# Editing a minibinder against CopC

How can a small protein cover exposed leucine and phenylalanine side chains while accommodating the charged and polar groups around them? That is the problem posed by this site on CopC, a periplasmic copper-binding protein from Pseudomonas aeruginosa.

Target sequence: MHSFTFRRSLALLTAGMLVSGLAQAHPKLLSSSPENNAVGAAPKAIELRFSEDLLPRFSGAKLIMTDMPGMPSSPMEVKTSASAGADPRTLLVTPAAALGKGRYRVEWRAVSSDTHPVTGTLGFEVR

Starting binder, 63 residues: SNIPFSSDESSPLFMAIFRRKWEAYKARRAKEGKPVTSKNYAADSEKVYKKAKKEYKRVKAAQ

Predicted starting complex, target first:
């Protein structure tokens, strides 16, 4: 009985840490448009859909053009504006001007209720 | 840079201040029987963000 009770008390402390550390409370990227490694026409906007509602002030993305046809690789940040997507789980990143042909990298940051940032990248190509 | 959040929100100091206040806010709401839900993250976090920003500016100005 006492060791079972002690183990339950220890499990509650561990479960508290596990809830914070399980990352089940932190967002996962579920889908994007363009998809990672997509090749196609210039998107008018980049959408990132996550598994949890985000804290808007702490979540967003950066767009980098990594390559242009016929030019040496020279990564350049692309001017964008960010907004909440159609729902609170979606980041919408809108380029300030139409994207030219080239390869792009999206560097994103998502923060949910646990306030621990999760970051990631995806890439696409405009032909 | 055109990242949608300011350089303050990228600061480890600001995030630490915000996290402390946000956790305290969520705990108070739960104790009042009105826990924060995901539908309210944006609105509730904005309240806490404003308080955290004031404290952050005060702490930075003292350095």

Every structure and effect described here comes from a computer prediction, with nothing measured. Each mutant is made from the best design so far and compared with it. Residues belong to the binder unless marked as the target's.

Mutant 1. Suppose p.Asn40Thr + p.Tyr41Leu is introduced into helix 2. What happens to binding? Result: It is predicted to improve greatly, and both edits are carried forward. Position 40 has no lasting contact before or after. Tyr41 lies against target Asp53, Leu55 and Ser113, while the smaller leucine keeps only the first two. Leucine may fit this spot more comfortably than a bulky ring, but neither edit is tested alone.

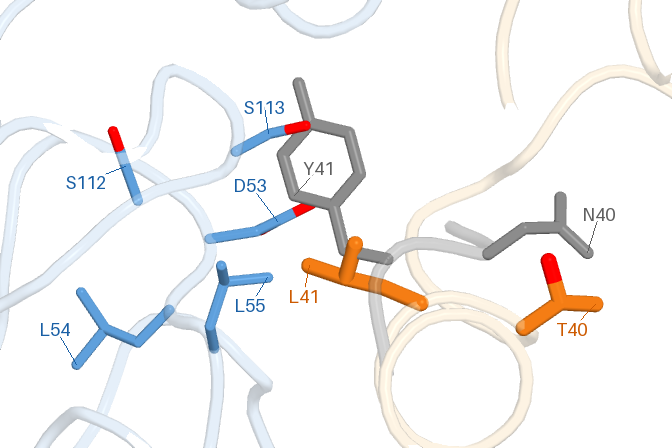
The p.Asn40Thr + p.Tyr41Leu edits, with old side chains in grey, new ones in orange, and target Asp53, Leu55 and Ser113 in blue. These views use one predicted model apiece and draw its polar contacts as dashes; the text follows the consensus of the predictions, so the two can differ.

Mutant 2. Does p.Glu9Lys, in the N-terminal loop, favour binding or disfavour it? Result: The prediction is that it disfavours binding, so this mutant is set aside. Glutamate and lysine both rest against target Phe58, as the hydrocarbon stem of either side chain allows. The charge reverses while the contact survives, so the contacts do not explain the loss.

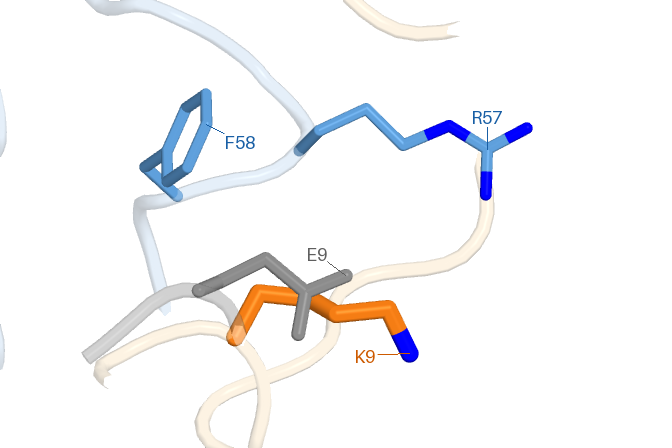
The p.Glu9Lys edit beside target Arg57 and Phe58.

Mutant 3. Imagine a binder that differs from the best design so far only by p.Ile3Val. How does its affinity compare? Result: Predicted affinity is roughly unchanged, and Ile3 stays. This loop isoleucine only grazes target Lys62, and valine, one carbon smaller, makes no consistent contact. In this pose there seems to be little to lose.

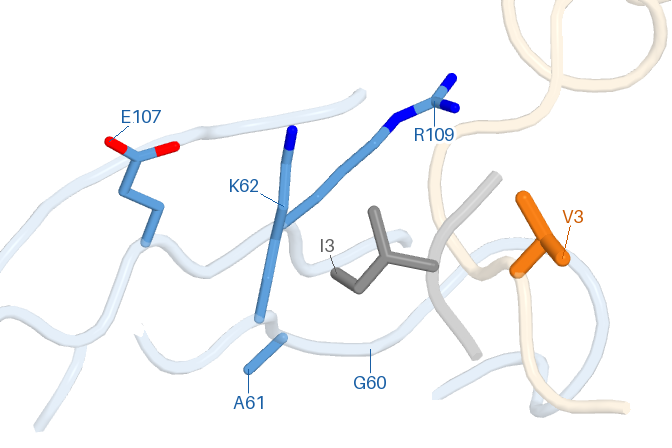
The p.Ile3Val edit with target Lys62, Glu107 and Arg109.

Mutant 4. Is p.Pro4Gln + p.Phe18Ile + p.Ala42Leu predicted to improve on the best design so far? Result: No, it is a large step backward and is discarded. Beforehand, Pro4 in the loop and Ala42 in helix 2 only brush the target, whereas Phe18 in helix 1 sits against target Leu55, Phe58 and Thr115. The mutant cannot be placed reliably, so its contacts are unknown. Losing the ring that covers this hydrophobic patch is a plausible cause, though the other edits may contribute.

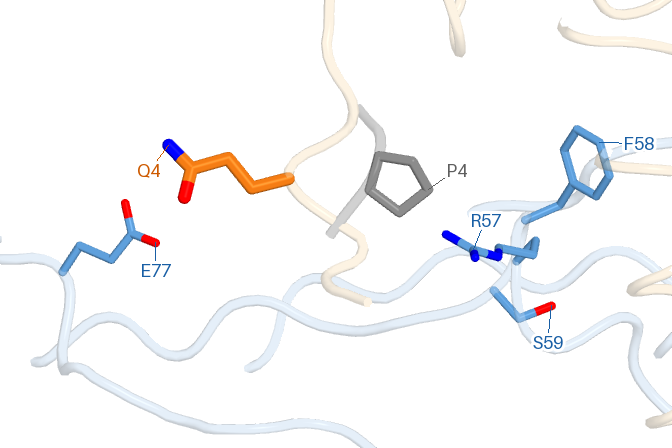
The p.Pro4Gln edit, laid onto the earlier pose, near target Arg57, Phe58 and Ser59.

Mutant 5. Does p.Asp8Lys + p.Glu9Lys + p.Glu46Asp make the binder stickier? Result: Yes, it is modelled as stickier, and all three edits are carried forward. Asp8 has no regular partner, but Lys8 forms a backbone hydrogen bond with target Arg109. Residue 9 leaves target Phe58 to skim that same arginine, and Asp46 in helix 2 preserves the salt bridge to target Arg57. The pose shifts: Ile3 meets target Pro56 and Arg57, Pro4 meets target Arg57, and Phe5 leaves target Arg109. Since p.Glu9Lys alone is unfavourable, the gain presumably depends on its companions or on the rearranged loop.

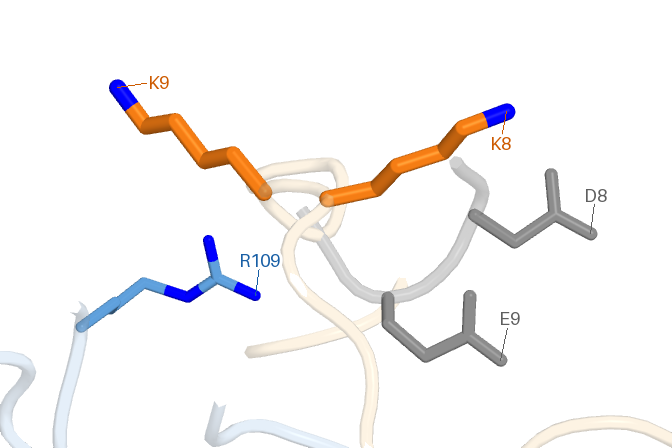
The p.Asp8Lys + p.Glu9Lys edits near target Arg109, with the old binder laid onto the new pose.

Mutant 6. Suppose the binder receives p.Lys9Gln + p.Glu23Ser + p.Leu41Glu. What happens to binding? Result: It is expected to weaken sharply, and the mutant is dropped. Gln9 leans on target Phe58 and turns a light touch on target Arg109 into a backbone hydrogen bond. In helix 1, Ser23 loses glutamate's faint contact with target Ser113. Glu41 keeps leucine's contact with target Leu55 and hydrogen-bonds to target Ser113, but brings negative charge near target Asp53. The binder also shifts, pulling Ile3 and Phe5 off target Pro56. This mutant alone cannot tell us which edit is responsible.

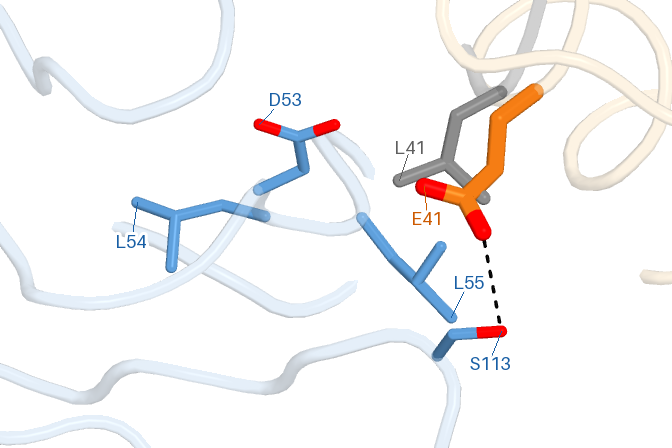
The p.Leu41Glu edit beside target Asp53, Leu55 and Ser113.

Mutant 7. Does p.Lys34Arg + p.Asp46Met favour binding or disfavour it? Result: It disfavours predicted binding, and neither edit is kept. Loop position 34 makes no sustained contact with either side chain. Met46 still touches target Arg57 but cannot form aspartate's salt bridge, and Ile3 loses its contact with that arginine. The missing charge pair is the likelier explanation.

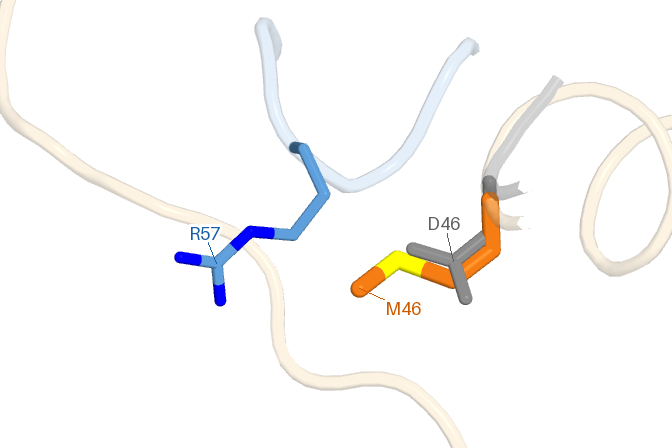
The p.Asp46Met edit beside target Arg57.

Mutant 8. Imagine p.Leu41Glu as the only edit. How does affinity compare? Result: Predicted affinity is higher, and the edit is carried forward. Leucine offers only packing, against target Asp53 and Leu55. Glutamate still covers target Leu55 and adds a hydrogen bond to target Ser113, which also gains one from Trp22. These bonds apparently outweigh the like charge of target Asp53. The loss in mutant 6 therefore seems to arise from its other edits, alone or in combination with this one.

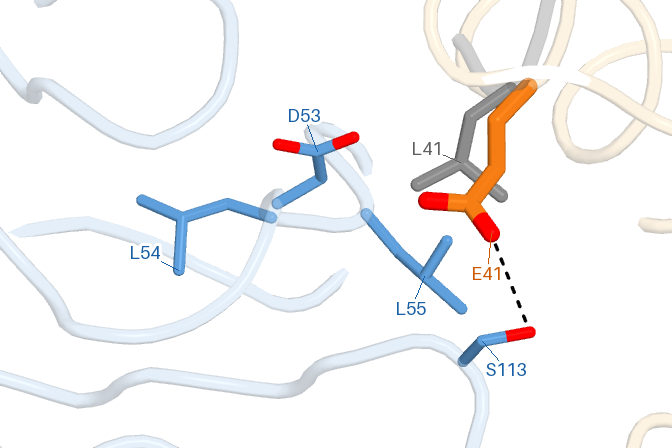
The p.Leu41Glu edit with target Asp53, Leu54, Leu55 and Ser113.

Mutant 9. Is p.Ser7Asp + p.Glu41Asp + p.Ser45Ala predicted to be an improvement? Result: No, it is a long way behind and is not kept. In the loop, Ser7 fits against target Gly60 and Ala61 and makes a backbone hydrogen bond with target Arg109. Asp7 loses these contacts and sits near the negative target Glu77. Asp41 remains close to target Asp53 without glutamate's packing or hydrogen bond, while Trp22 and Lys26 each lose a bond to target Ser113. Ala45 in helix 2 meets target Leu55 more fully than serine does, apparently too little to compensate.

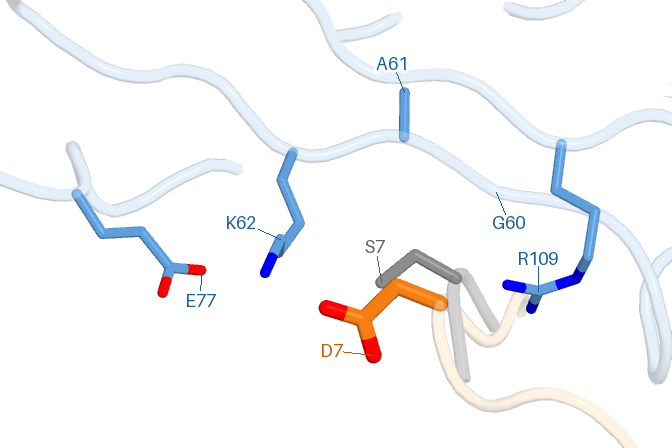
The p.Ser7Asp edit among target Gly60, Ala61, Glu77 and Arg109.

Mutant 10. Does p.Phe5Thr + p.Ser7Glu + p.Asp46Met make the binder stickier? Result: No, it is computed to be far less sticky and is rejected. In the best design so far, Phe5 nestles among target Pro56, Ser59, Ala82, Ser83, Ala84 and Leu91. Threonine is probably too small to cover that surface. The mutant also replaces the compact Ser7 and removes the charge that pairs with target Arg57. No trustworthy pose emerges, and any of the three edits could matter.

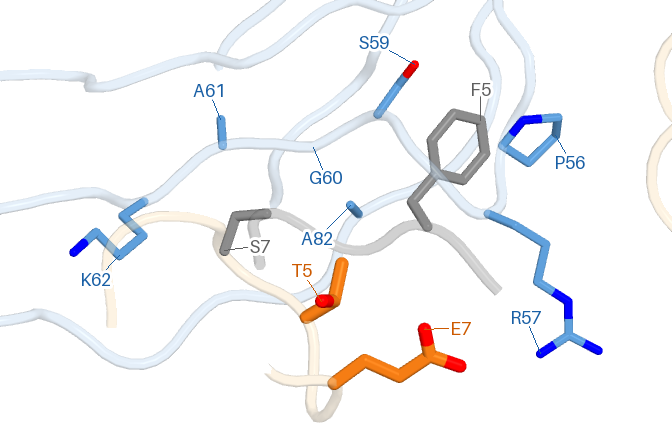
The p.Phe5Thr + p.Ser7Glu edits, laid onto the earlier pose, near target Pro56, Ser59, Gly60 and Ala82.

Mutant 11. Suppose p.Met15Ser + p.Asp46Tyr is introduced. What happens to binding? Result: It is predicted to weaken greatly, so both edits are left behind. Met15 in helix 1 normally lies on target Phe58, and Asp46 pairs with target Arg57. Serine offers little hydrophobic surface and tyrosine no negative charge, so both interactions may suffer. The mutant's placement is too uncertain to confirm this.

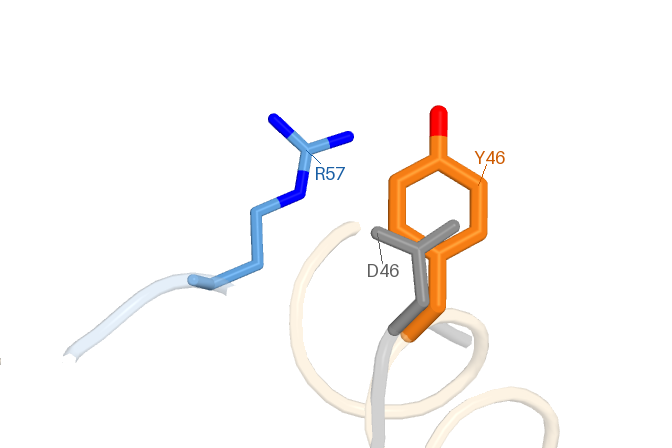
The p.Asp46Tyr edit, laid onto the earlier pose, beside target Arg57.

Mutant 12. Does p.Phe5Glu + p.Arg19Leu favour binding or disfavour it? Result: It strongly disfavours modelled binding and is discarded. Glutamate would put a charge on the largely nonpolar surface that Phe5 covers. Arg19 in helix 1 hydrogen-bonds to target Thr115, including its backbone, which a leucine side chain cannot do. Both explanations are inferences, since the mutant has no dependable pose.

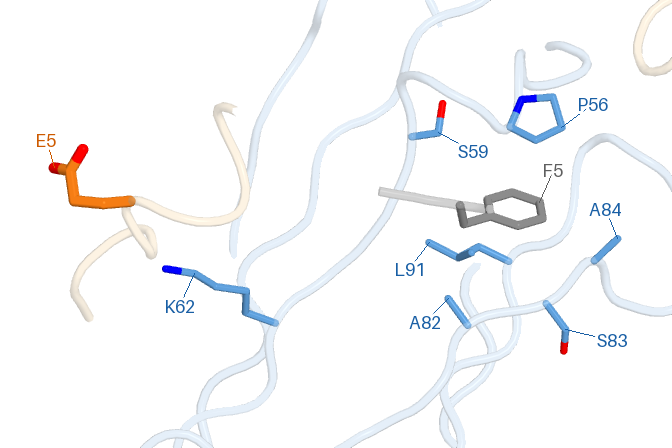
The p.Phe5Glu edit, laid onto the earlier pose, among target Pro56, Ala82, Ala84 and Leu91.

Mutant 13. Imagine a version carrying p.Phe5Gln + p.Lys9Leu + p.Glu41Asp. How does its affinity compare? Result: Expected affinity is much lower, and nothing is carried forward. Gln5 gives up the ring's broad packing and merely brushes target Phe58. Leu9 trades lysine's packing against target Arg109 for a backbone hydrogen bond there and contact with target Phe58. Asp41 retains target Leu55 but loses the bond to target Ser113. As the pose shifts, Ile3 and Pro4 leave target Arg57, suggesting that the loop has lost its seat.

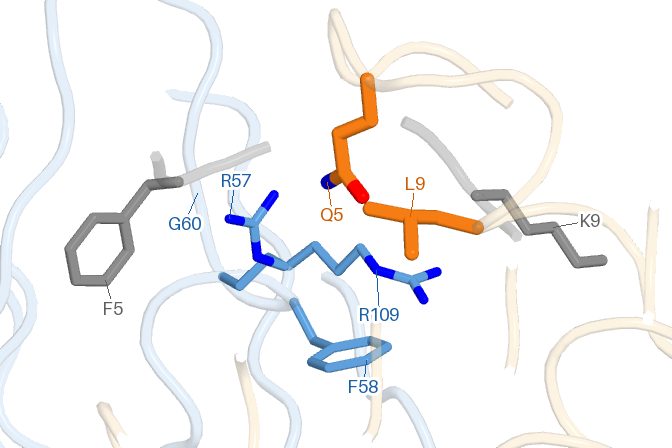
The p.Phe5Gln + p.Lys9Leu edits near target Arg57, Phe58 and Arg109, with the old binder laid onto the new pose.

Mutant 14. Is p.Phe18Asn + p.Ser38Pro predicted to improve on the best design so far? Result: No, it is a major setback, and both edits are dropped. Small, polar asparagine replaces the ring spanning target Leu55, Phe58 and Thr115. In the loop between the helices, proline replaces a serine that hydrogen-bonds to target Asp53. The new contacts cannot be read with confidence. As in mutant 4, losing Phe18 is a suspect but is not isolated.

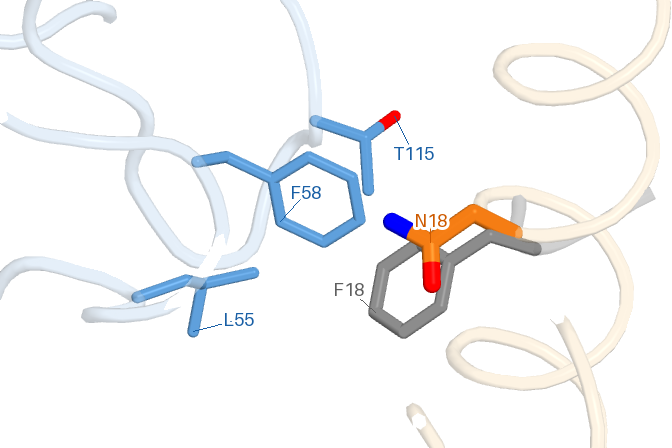
The p.Phe18Asn edit, laid onto the earlier pose, with target Leu55, Phe58 and Thr115.

Mutant 15. Does p.Phe5Trp + p.Glu23Asp make the binder stickier? Result: No, it is predicted to be much less sticky and is set aside. Trp5 rests on target Lys62 instead of occupying phenylalanine's site, and Asp23 loses a marginal contact with target Ser113. Met15 gains contact with target Thr115, but Ser6 and Arg19 lose hydrogen bonds to the backbone of target Gly60 and Thr115, respectively. The larger ring may not fit, so aromatic character alone seems insufficient.

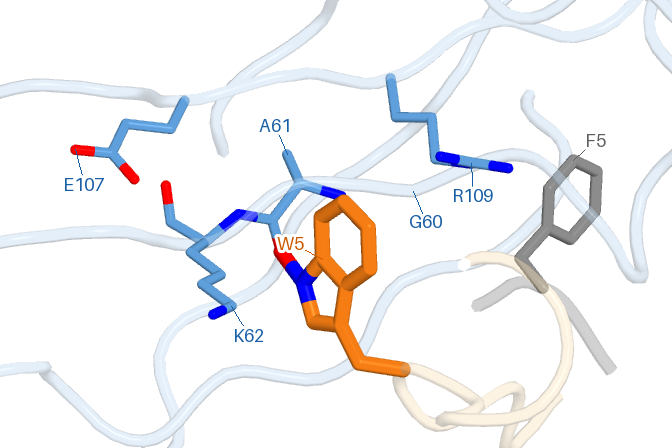
The p.Phe5Trp edit near target Gly60, Lys62 and Arg109, with the old binder laid onto the new pose.

Mutant 16. Suppose p.Ser6His is introduced into the N-terminal loop. What happens to binding? Result: It is expected to weaken greatly, so Ser6 stays. The serine's backbone hydrogen-bonds to the backbone of target Ser59 and Gly60. Histidine instead lies against target Arg57 and makes a backbone hydrogen bond with target Arg109, while Ser7 loses target Ala61. A small side chain probably lets the two main chains approach closely enough to pair.

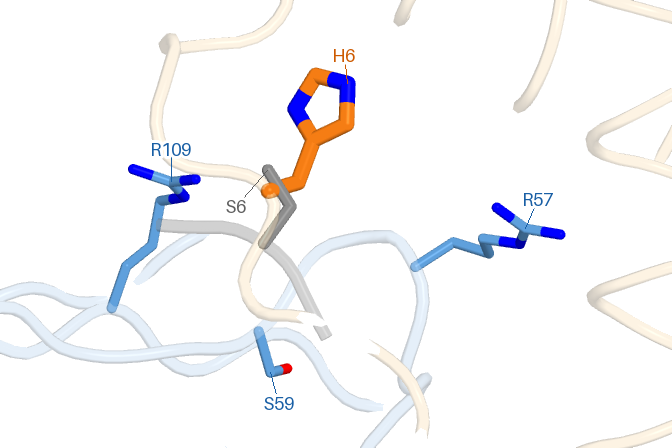
The p.Ser6His edit with target Arg57, Ser59 and Arg109.

Mutant 17. Does p.Tyr49Asn, in helix 2, favour binding or disfavour it? Result: It strongly disfavours predicted binding, and Tyr49 stays. Both side chains touch target Arg57 and Phe58. Elsewhere, Ser7 loses target Ala61, and Lys50 no longer sits near target Arg57. These changes hardly explain so large a loss, though a broad ring may cover the arginine and phenylalanine better than a short amide can.

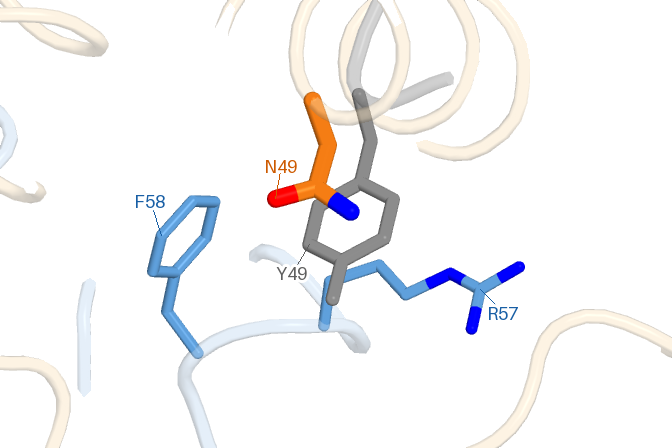
The p.Tyr49Asn edit beside target Arg57 and Phe58.

The best design overall is mutant 8, which differs from the start by p.Asp8Lys + p.Glu9Lys + p.Asn40Thr + p.Tyr41Glu + p.Glu46Asp. Its predicted binding is far better than the starting binder's, and its interface is modelled with confidence.

Final sequence: SNIPFSSKKSSPLFMAIFRRKWEAYKARRAKEGKPVTSKTEAADSDKVYKKAKKEYKRVKAAQ

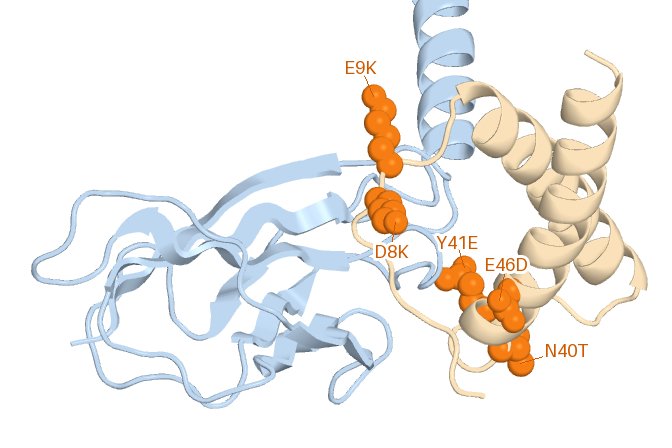
The final complex, with the target in pale blue, the binder in pale orange and side chains that differ from the start as orange spheres.

What does CopC want from a binder? In the N-terminal loop, the predictions favour phenylalanine at position 5, against target Pro56, Ala82, Ala84 and Leu91, followed by small serines at 6 and 7 along target Ser59 to Ala61. On the helices, they favour broad hydrophobic cover for target Phe58, supplied by Phe14, Met15, Phe18 and Tyr49. Single edits support Ser6 and Tyr49. Phe14 is untested, and the evidence for the others comes from combined edits.

Around that patch, the predictions favour an acidic residue at 46 to pair with target Arg57, and glutamate at 41, long enough to touch target Leu55 and bond to target Ser113. The best design also retains hydrogen bonds from Arg19 to target Thr115, from Trp22 and Lys26 to target Ser113, and from Ser38 to target Asp53. Lysines at 8 and 9 are supported only as a set with Asp46.

The predictions argue against shrinking the rings at 18 and 49, placing a polar or larger residue at 5, adding bulk at 6 or negative charge at 7, shortening Glu41 to aspartate, and removing the charge at 46.